# Designing a minibinder for a Nocardia MORN repeat variant

The target is a MORN repeat variant from Nocardia, possibly a single domain of it: MKRIDLTVDAVSYADDQRLEHDGEPFTGEVVEQVGGQLVSQQFYVDGIAHGPEREWWADGGRKAEGEMRHGMPVGVHRFWHRNGQLAEEREFDDAGRMIRRRKWDENGDPVEIAAGRRARRGI

The starting design is a 67-residue minibinder: MKPISRREADFLLNRARRLVDARGPDAEELYELFRSIVQNLVAAGSGSESFFQRLFRAFRRLIVSLR

The predicted pose of the binder on its target:
């Protein structure tokens, strides 16, 4: 599987909105680093997000995990506070629509959520 | 010159958010400035894909230079 590191590699979007590298729709792993620490990882098939998505804090602790399918989020996407406490869960149906969202503060106490909006990819 | 798409702008903004989150709160003002510039130019229909790529590289360089 090919790997792009956005720290040193360039990408663009084609007119059909596929992610491209070297003029072609990209299939493989896309990562980014800050100071040598991996901070994001995404996977693409033919320039469309497909597979795991992960993010990390600067200290290497997990920040976000989820899955994309055909450019849409599916399943449960999870987010963590810097202290490792679960911060948020977003649940998506097979059409990429968010059907549940729950949040917790840094102490693990539930937080009331404002009226929902369309789900966002990644963070 | 090809104008930036909404998807490309969102891709750059998401990357910017991740870089600032990785650097910590000292970089928050730089994120807000970058987001404002990108969103205002996109709303005005101004700026090419290559302009926004150069803008992002400058932003990244500033984030890396923070102490």
């Amino acid at each position: 599987m090919k790997r792009i590191d956005l720290t040193v590699d360039a990408v663009s979007y084609a007119d059909d909105q596929r992610l491209e590298h070297d003029g072609e729709p990209f299939t493989g792993e896309v990562v980014e680093q800050v100071g040598g620490q991996l901070v994001s990882q995404q996977f693409y098939v033919d320039g469309i997000a497909h597979g795991p998505e992960r993010e990390w804090w600067a200290d290497g602790g997990r920040k976000a995990e989820g899955e994309m399918r055909h450019g849409m989020p599916v399943g449960v996407h999870r987010f963590w506070h810097r202290n490792g406490q679960l911060a948020e869960e977003r649940e998506f149906d097979d059409a990429g629509r968010m059907i549940r969202r729950r949040k917790w503060d840094e102490n693990g106490d539930p937080v009331e959520i404002a009226a929902g909006r369309r789900a966002r990819r990644g963070i | 010159m090809k104008p930036i798409s909404r998807r490309e702008a969102d891709f750059l903004l998401n990357r910017a958010r991740r870089l600032v989150d990785a650097r910590g709160p000292d970089a928050e003002e730089l994120y807000e400035l970058f987001r404002s510039i990108v969103q205002n130019l996109v709303a005005a229909g101004s700026g090419s894909e290559s302009f926004f790529q150069r803008l992002f590289r400058a932003f990244r360089r500033l984030i890396v230079s923070l102490r």

The site lies mostly on the target's strands and partly on its loops. It offers nonpolar and aromatic surface at Leu6, Val11, Tyr13, Val34, Val39 and Trp57, along with the charges of Glu32, Glu55 and Lys63. The binder meets it chiefly through helix 1, with help from helix 3.

All structures and binding outcomes here are computed predictions, with no measurements behind them. Each variant is made from the best design so far, called the working design, and compared with it. Edits always refer to binder residues.

## Helix 1 along the target's strands

Q: How does Asp21Lys rate as a change to predicted binding?

A: Harmful, most likely. The binder's Asp21, late in helix 1, forms a salt bridge with target Lys63 and a backbone hydrogen bond to target Arg82. With lysine there, the complex cannot be modelled reliably. The charge reversal probably turns attraction to Lys63 into repulsion. Asp21 stays.

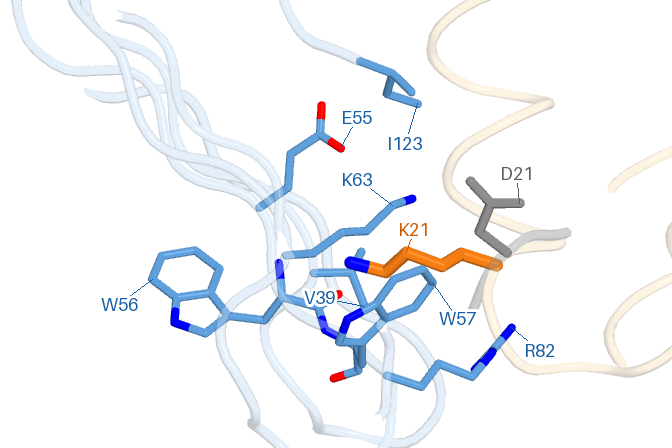
Asp21Lys is overlaid on the earlier design's pose, with the old side chain gray, the new one orange and target residues, including Glu55, Lys63 and Arg82, blue. The close-ups each come from a single predicted structure, whose polar contacts are dashed; the text goes by what most predictions agree on, which may be fewer bonds.

Q: Would Arg7Gln/Glu8Trp/Leu19Pro be expected to bind more weakly than the working design, or more strongly?

A: More weakly, most likely. The binder's Arg7 and Glu8 both rest against target Tyr13, and they hydrogen-bond to the target backbone at Gln17 and Tyr13, respectively. Binder Leu19 only grazes target Glu32 and Val34. The variant has no dependable placement. Proline may disrupt helix 1, and tryptophan may crowd Tyr13, but the effects cannot be separated. All three edits are dropped.

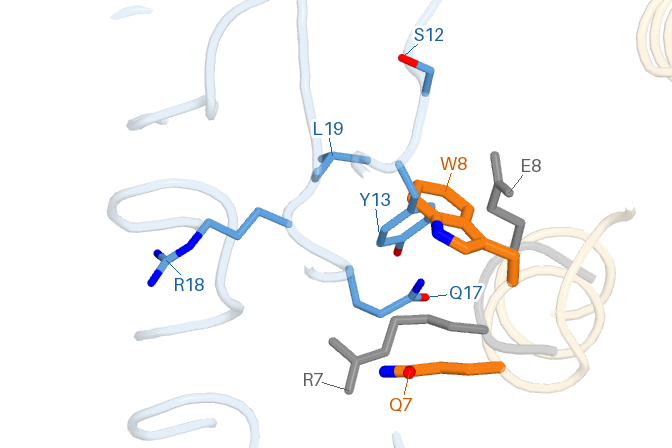
Arg7Gln/Glu8Trp is overlaid on the earlier pose beside target Ser12, Tyr13 and Gln17.

Q: What is the expected binding outcome of Leu19Ile relative to the working design?

A: Likely improved. Where leucine only brushes the target, isoleucine settles against target Val34, and binder Asp21 gains contact with target Trp57. Isoleucine is just as large and nonpolar but branches closer to the backbone, which seems to put its bulk within better reach of the valine. Ile19 joins the working design.

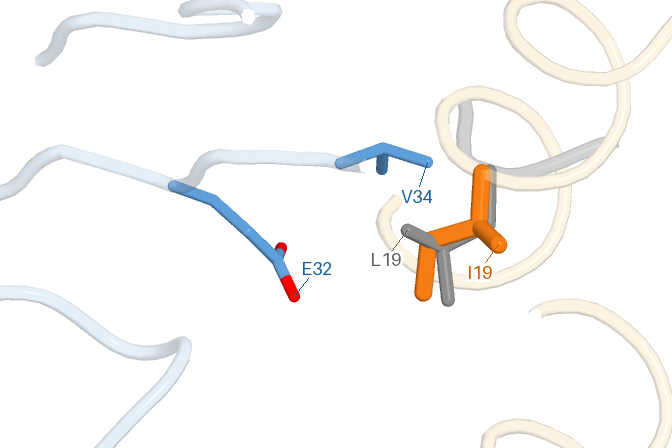
Leu19Ile is shown with target Glu32 and Val34.

## Helix 2 and the Val34 patch

Q: How does Glu28Pro/Val42Leu rate for predicted binding?

A: Beneficial, most likely. Both positions lie in helix 2, and neither holds a lasting target contact before or after. Elsewhere, binder Arg17 gains a salt bridge with target Glu55 while approaching the like charge of target Lys63, and binder Gln53 loses a hydrogen bond to the backbone of target Val11. These mixed shifts do not clearly explain the gain. Both edits are kept.

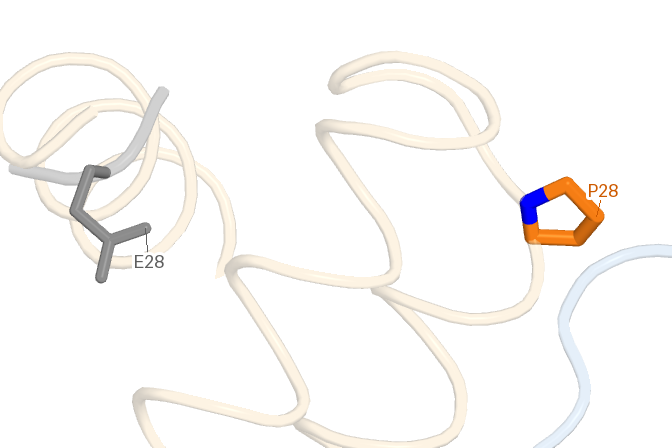
Glu28Pro is shown with the old binder overlaid on the new pose and no target residue near enough to draw.

Q: Is Arg23Val/Val64Glu predicted to weaken binding or strengthen it?

A: Strengthen it, most likely. Binder Arg23, at the end of helix 1, lies against target Val34, which the smaller valine only skims. In helix 3, binder Val64 has no persistent contact, whereas glutamate just reaches target Val34 and Gly35. Such faint contacts leave the improvement unexplained, and neither edit can take the credit alone. Both carry forward.

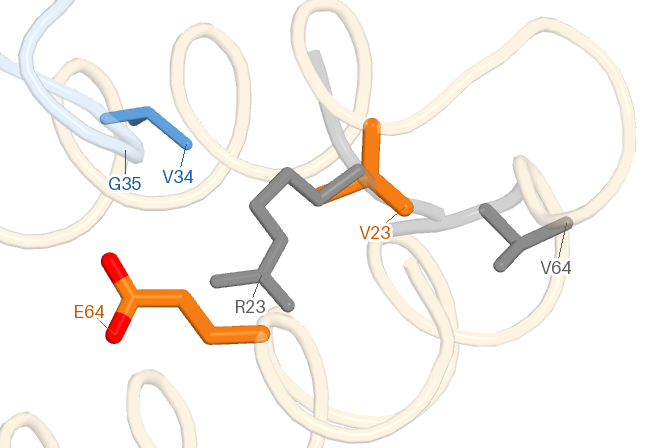
Arg23Val/Val64Glu is shown with target Val34 and Gly35.

## The middle of helix 1 and its surroundings

Q: What binding outcome is expected for Lys2His/Arg18Tyr/Glu49Asn?

A: Likely much impaired relative to the working design. Binder Arg18 sits against target Ser40 and Glu55, forming a salt bridge with the latter. By comparison, binder Lys2, in the opening loop, has no stable contact at this stage, and Glu49, in helix 3, only brushes target Ser12 and Tyr13. No trustworthy pose emerges for the variant. Losing the arginine's charge is the most plausible cause, though it is not isolated here. The edits are discarded.

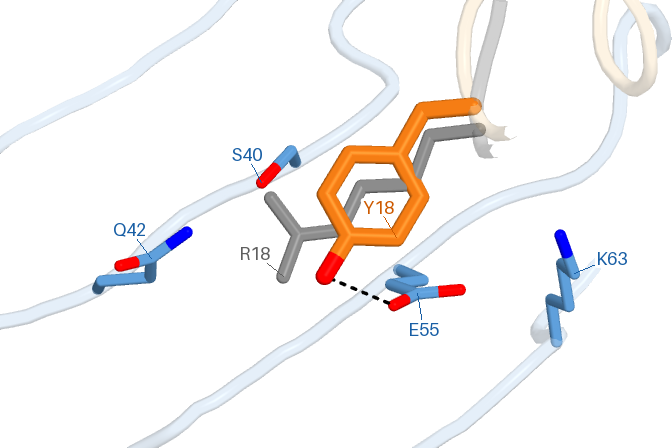
Arg18Tyr is shown with target Ser40, Gln42, Glu55 and Lys63.

Q: How does Phe11Ile/Arg15Gln rate as a change to modelled binding?

A: Very harmful, most likely. Binder Phe11 nestles among the target's Leu6, Val11, Tyr13 and Leu19. One helical turn along, binder Arg15 hydrogen-bonds to the backbone of target Leu6 and forms a salt bridge with target Glu32. The variant cannot be placed with confidence. Isoleucine lacks the ring's broad surface and glutamine lacks the charge, so either loss could matter. Phe11 and Arg15 remain.

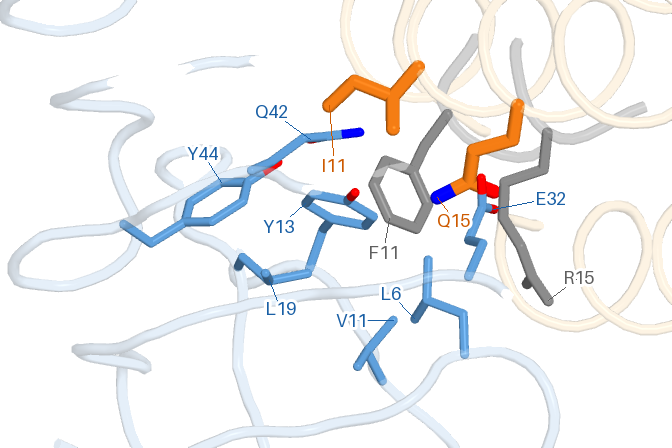
Phe11Ile/Arg15Gln is shown with target Leu6, Val11, Tyr13, Leu19 and Glu32.

Q: Would Arg18His/Arg60His be predicted to bind more weakly or more strongly?

A: Far more weakly, most likely. Binder His18 still touches target Glu55 and makes hydrogen bonds to target Lys63 and the Val39 backbone, but the salt bridge is gone. In helix 3, binder His60 keeps the hydrogen bond to the backbone of target Gln33 and meets Val34, yet loses the salt bridge with target Glu32. Binder Arg17 also loses its pairing with Glu55.

Histidine is shorter than arginine and mostly uncharged at neutral pH. Although further hydrogen bonds appear elsewhere, they apparently cannot replace charge pairing with these glutamates. Neither edit is kept.

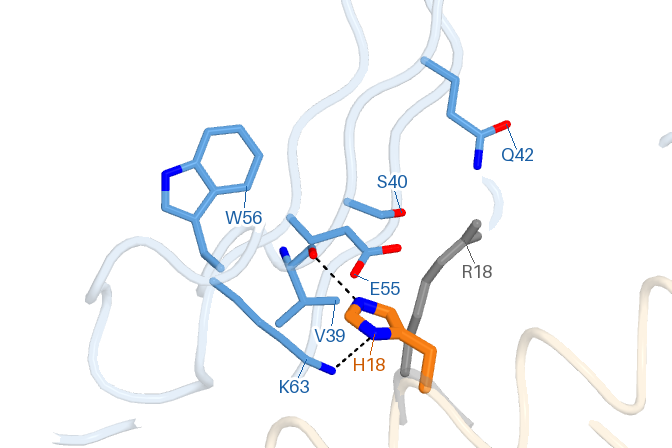
Arg18His is shown with target Val39, Ser40, Glu55 and Lys63.

Q: What is the expected effect of Ile19Asn/Glu49Ala on binding?

A: It is likely impaired. Binder Asn19 keeps contact with target Val34 and adds a hydrogen bond to target Glu32, while Ala49 gives up a light touch on target Ser12 and Tyr13. A polar amide may suit the valine less well than isoleucine does, and its new bond may not repay the cost of shedding water. The alanine could also contribute. The working design is unchanged.

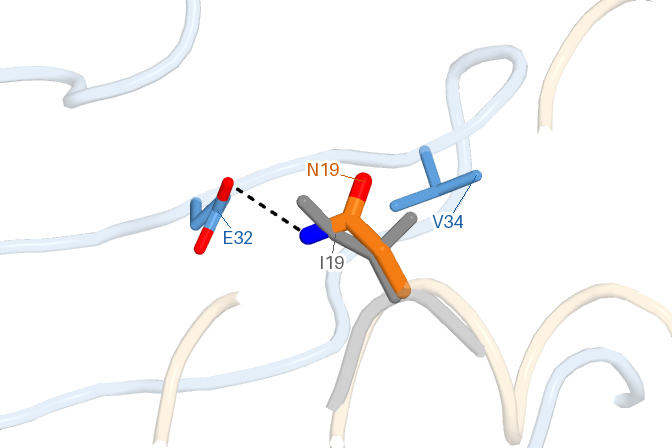
Ile19Asn is shown with target Glu32 and Val34.

## Around the ends of helix 1

Q: How does Arg7Ala rate for predicted binding?

A: Neutral, most likely. Binder Arg7 lies against target Tyr13 and Gln17 and hydrogen-bonds to the latter. Alanine loses that bond but still touches both residues, suggesting that the useful contact comes from near the helix backbone and the charged tip adds little. With no clear gain, Arg7 stays.

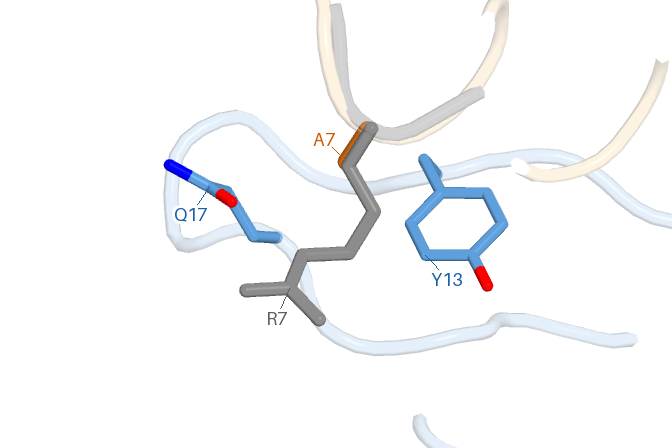
Arg7Ala is shown with target Tyr13 and Gln17.

Q: Would Glu8Gln/Arg67Ala be expected to bind more weakly than the working design, or more strongly?

A: More weakly, most likely. Binder Gln8 retains glutamate's contact with target Tyr13 and adds a hydrogen bond to its backbone. At the binder's tail, Ala67 loses arginine's glancing contact with target Val34 and Gly35. Elsewhere, binder Lys2 gains a salt bridge with target Asp15, and binder Glu49 a hydrogen bond to target Ser12. These mostly favorable-looking changes do not account for the decline. Both edits are dropped.

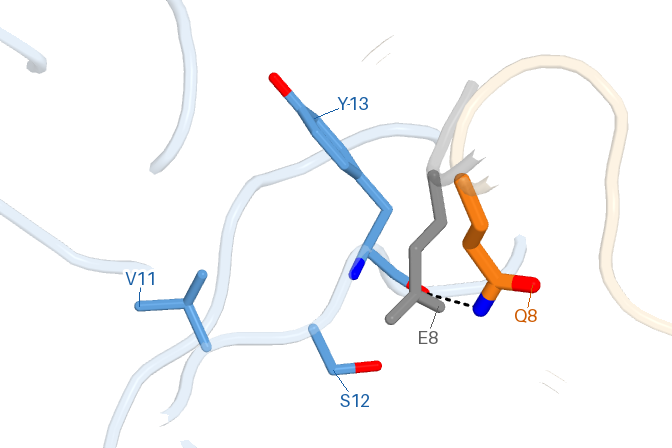
Glu8Gln is shown with target Val11, Ser12 and Tyr13.

Q: What binding outcome is expected for Gly24Ile?

A: Likely comparable to the working design. Binder Gly24, in the loop after helix 1, grazes target Arg82, whereas isoleucine finds no lasting partner. Binder Asp21 loses its backbone hydrogen bond to Arg82, and binder Phe11 loses contact with target Leu19, apparently at little cost. The loop seems to tolerate bulk without profiting from it. The edit is not adopted.

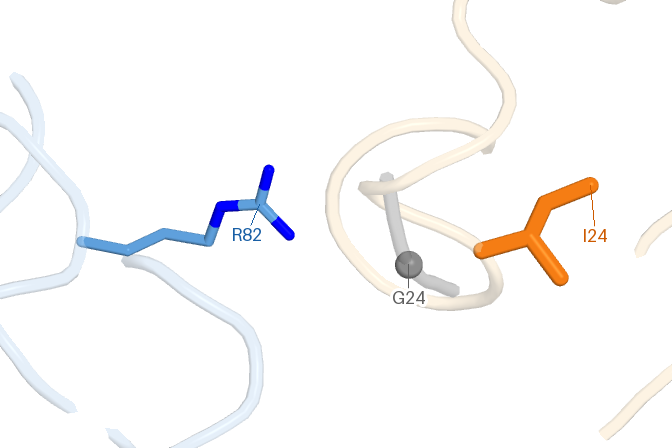
Gly24Ile is shown with target Arg82.

## Facing target Glu55 and Glu32

Q: How does Arg18Asp rate as a change to computed binding?

A: Very harmful, most likely. The edit removes the salt bridge partner of target Glu55 and puts a short, negative side chain in its place, and the model no longer settles on a convincing complex. Repulsion probably compounds the lost attraction. This single edit shows that position 18 matters by itself, and a need for positive charge also fits the tyrosine and histidine variants. Arg18 stays.

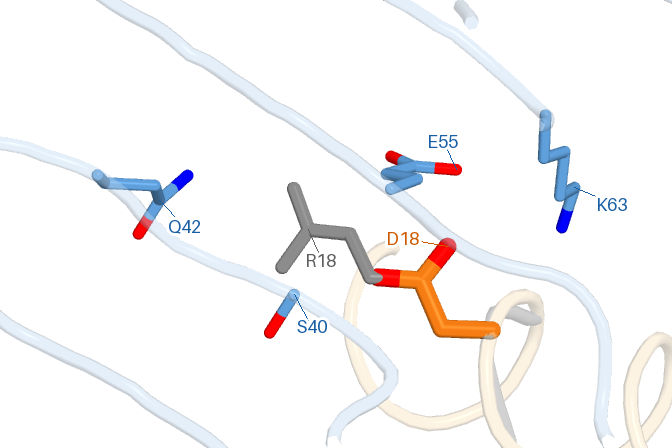
Arg18Asp is overlaid on the earlier pose beside target Ser40, Gln42, Glu55 and Lys63.

Q: Is Phe11Leu/Arg15Ser/Arg18Asp predicted to weaken binding or strengthen it?

A: Weaken it greatly, most likely. The binder gives up its aromatic ring beside target Leu6, Val11 and Tyr13, together with the helix 1 arginines that pair with target Glu32 and Glu55. No reliable pose results. Since Arg18Asp alone is already so damaging, this variant says little about leucine at 11 or serine at 15. None of the edits is kept.

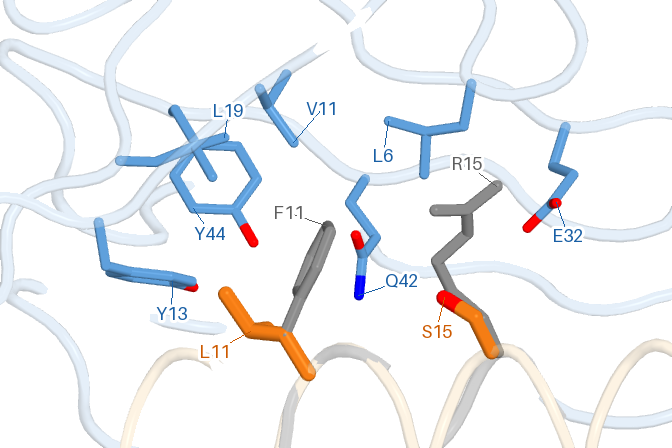
Phe11Leu/Arg15Ser is overlaid on the earlier pose beside target Leu6, Val11, Tyr13 and Glu32.

## Around target Val34 and Trp57

Q: What is the expected binding outcome of Gly24Ala/Arg60Lys/Arg67Leu?

A: Likely improved relative to the working design. Binder Lys60 preserves arginine's salt bridge with target Glu32 and hydrogen bond to the Gln33 backbone, and it adds a hydrogen bond to target Thr7. Binder Leu67 rests on target Val34, which arginine only skims, while Ala24 loses glycine's faint touch on target Arg82.

Elsewhere, binder Glu8 bonds to the backbone of target Tyr13, and binder Ile19 and Ala22 gain contact with target Glu32 and Trp57, respectively. Binder Arg15 no longer lies against Glu32, and Arg17 loses both its bridge to target Glu55 and its closeness to target Lys63. A retained charge at 60 and better nonpolar contact at 67 plausibly help, but no edit is isolated. All three carry forward.

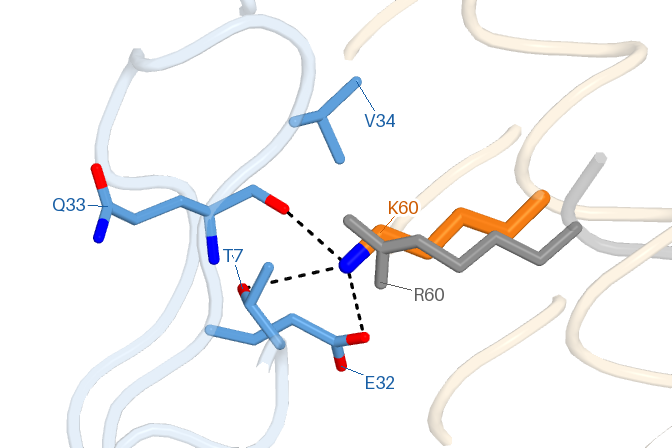
Arg60Lys is shown with target Thr7, Glu32, Gln33 and Val34.

Q: How does Asp21Ile/Ala22Ile/Val23Tyr rate for predicted binding?

A: Very harmful, most likely. Binder Asp21 pairs with target Lys63, and binder Val23 now rests on target Val34. Between them, Ala22 fits against target Val39 and Trp57, with its backbone hydrogen-bonded to that of target Ala58. The variant's placement is too uncertain to interpret. It removes a charge and adds bulk where the chains come close, and either could be responsible. The edits are discarded.

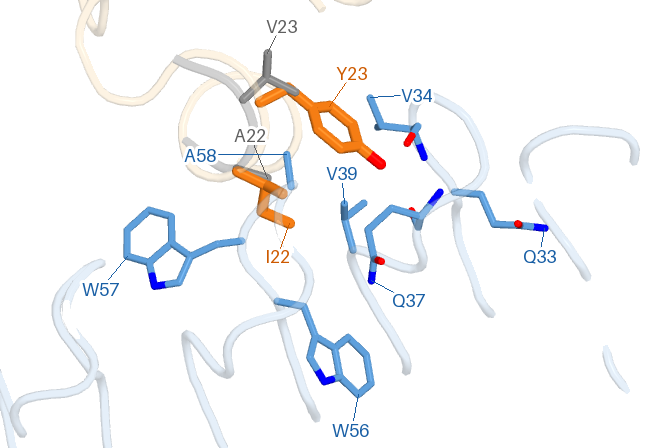
Ala22Ile/Val23Tyr is overlaid on the earlier pose beside target Val34, Val39, Trp57 and Ala58.

## The whole interface

The best design overall carries Leu19Ile/Arg23Val/Gly24Ala/Glu28Pro/Val42Leu/Arg60Lys/Val64Glu/Arg67Leu. It is predicted to bind far better than the starting design, and its interface is modelled with confidence.

Its sequence is: MKPISRREADFLLNRARRIVDAVAPDAPELYELFRSIVQNLLAAGSGSESFFQRLFRAFKRLIESLL

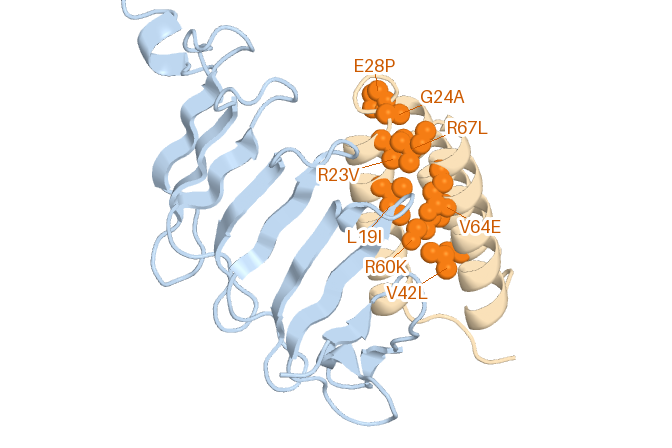
The final complex is shown with the target pale blue, the binder pale orange and side chains that differ from the start as orange spheres.

The predictions favor a binder that complements this target's charges: Arg18 facing target Glu55, Asp21 facing target Lys63, and Arg15 and a positive residue at 60 facing target Glu32. Single edits support positions 18 and 21, while the case for 15 and 60 rests on combined edits and contacts.

They also favor closely fitted nonpolar side chains, most clearly Ile19 against target Val34. With less direct evidence, they support Val23 and Leu67 on that same patch, the Phe11 ring among target Leu6, Val11 and Tyr13, and a small residue at 22 beside target Val39 and Trp57. Binder positions 7 and 24 appear more tolerant.

The predictions argue against reversing the charge at binder position 18 or 21 and against trading salt bridges for neutral hydrogen bonds. More tentatively, they discourage shrinking Phe11, putting proline or a polar residue at 19, and crowding the end of helix 1.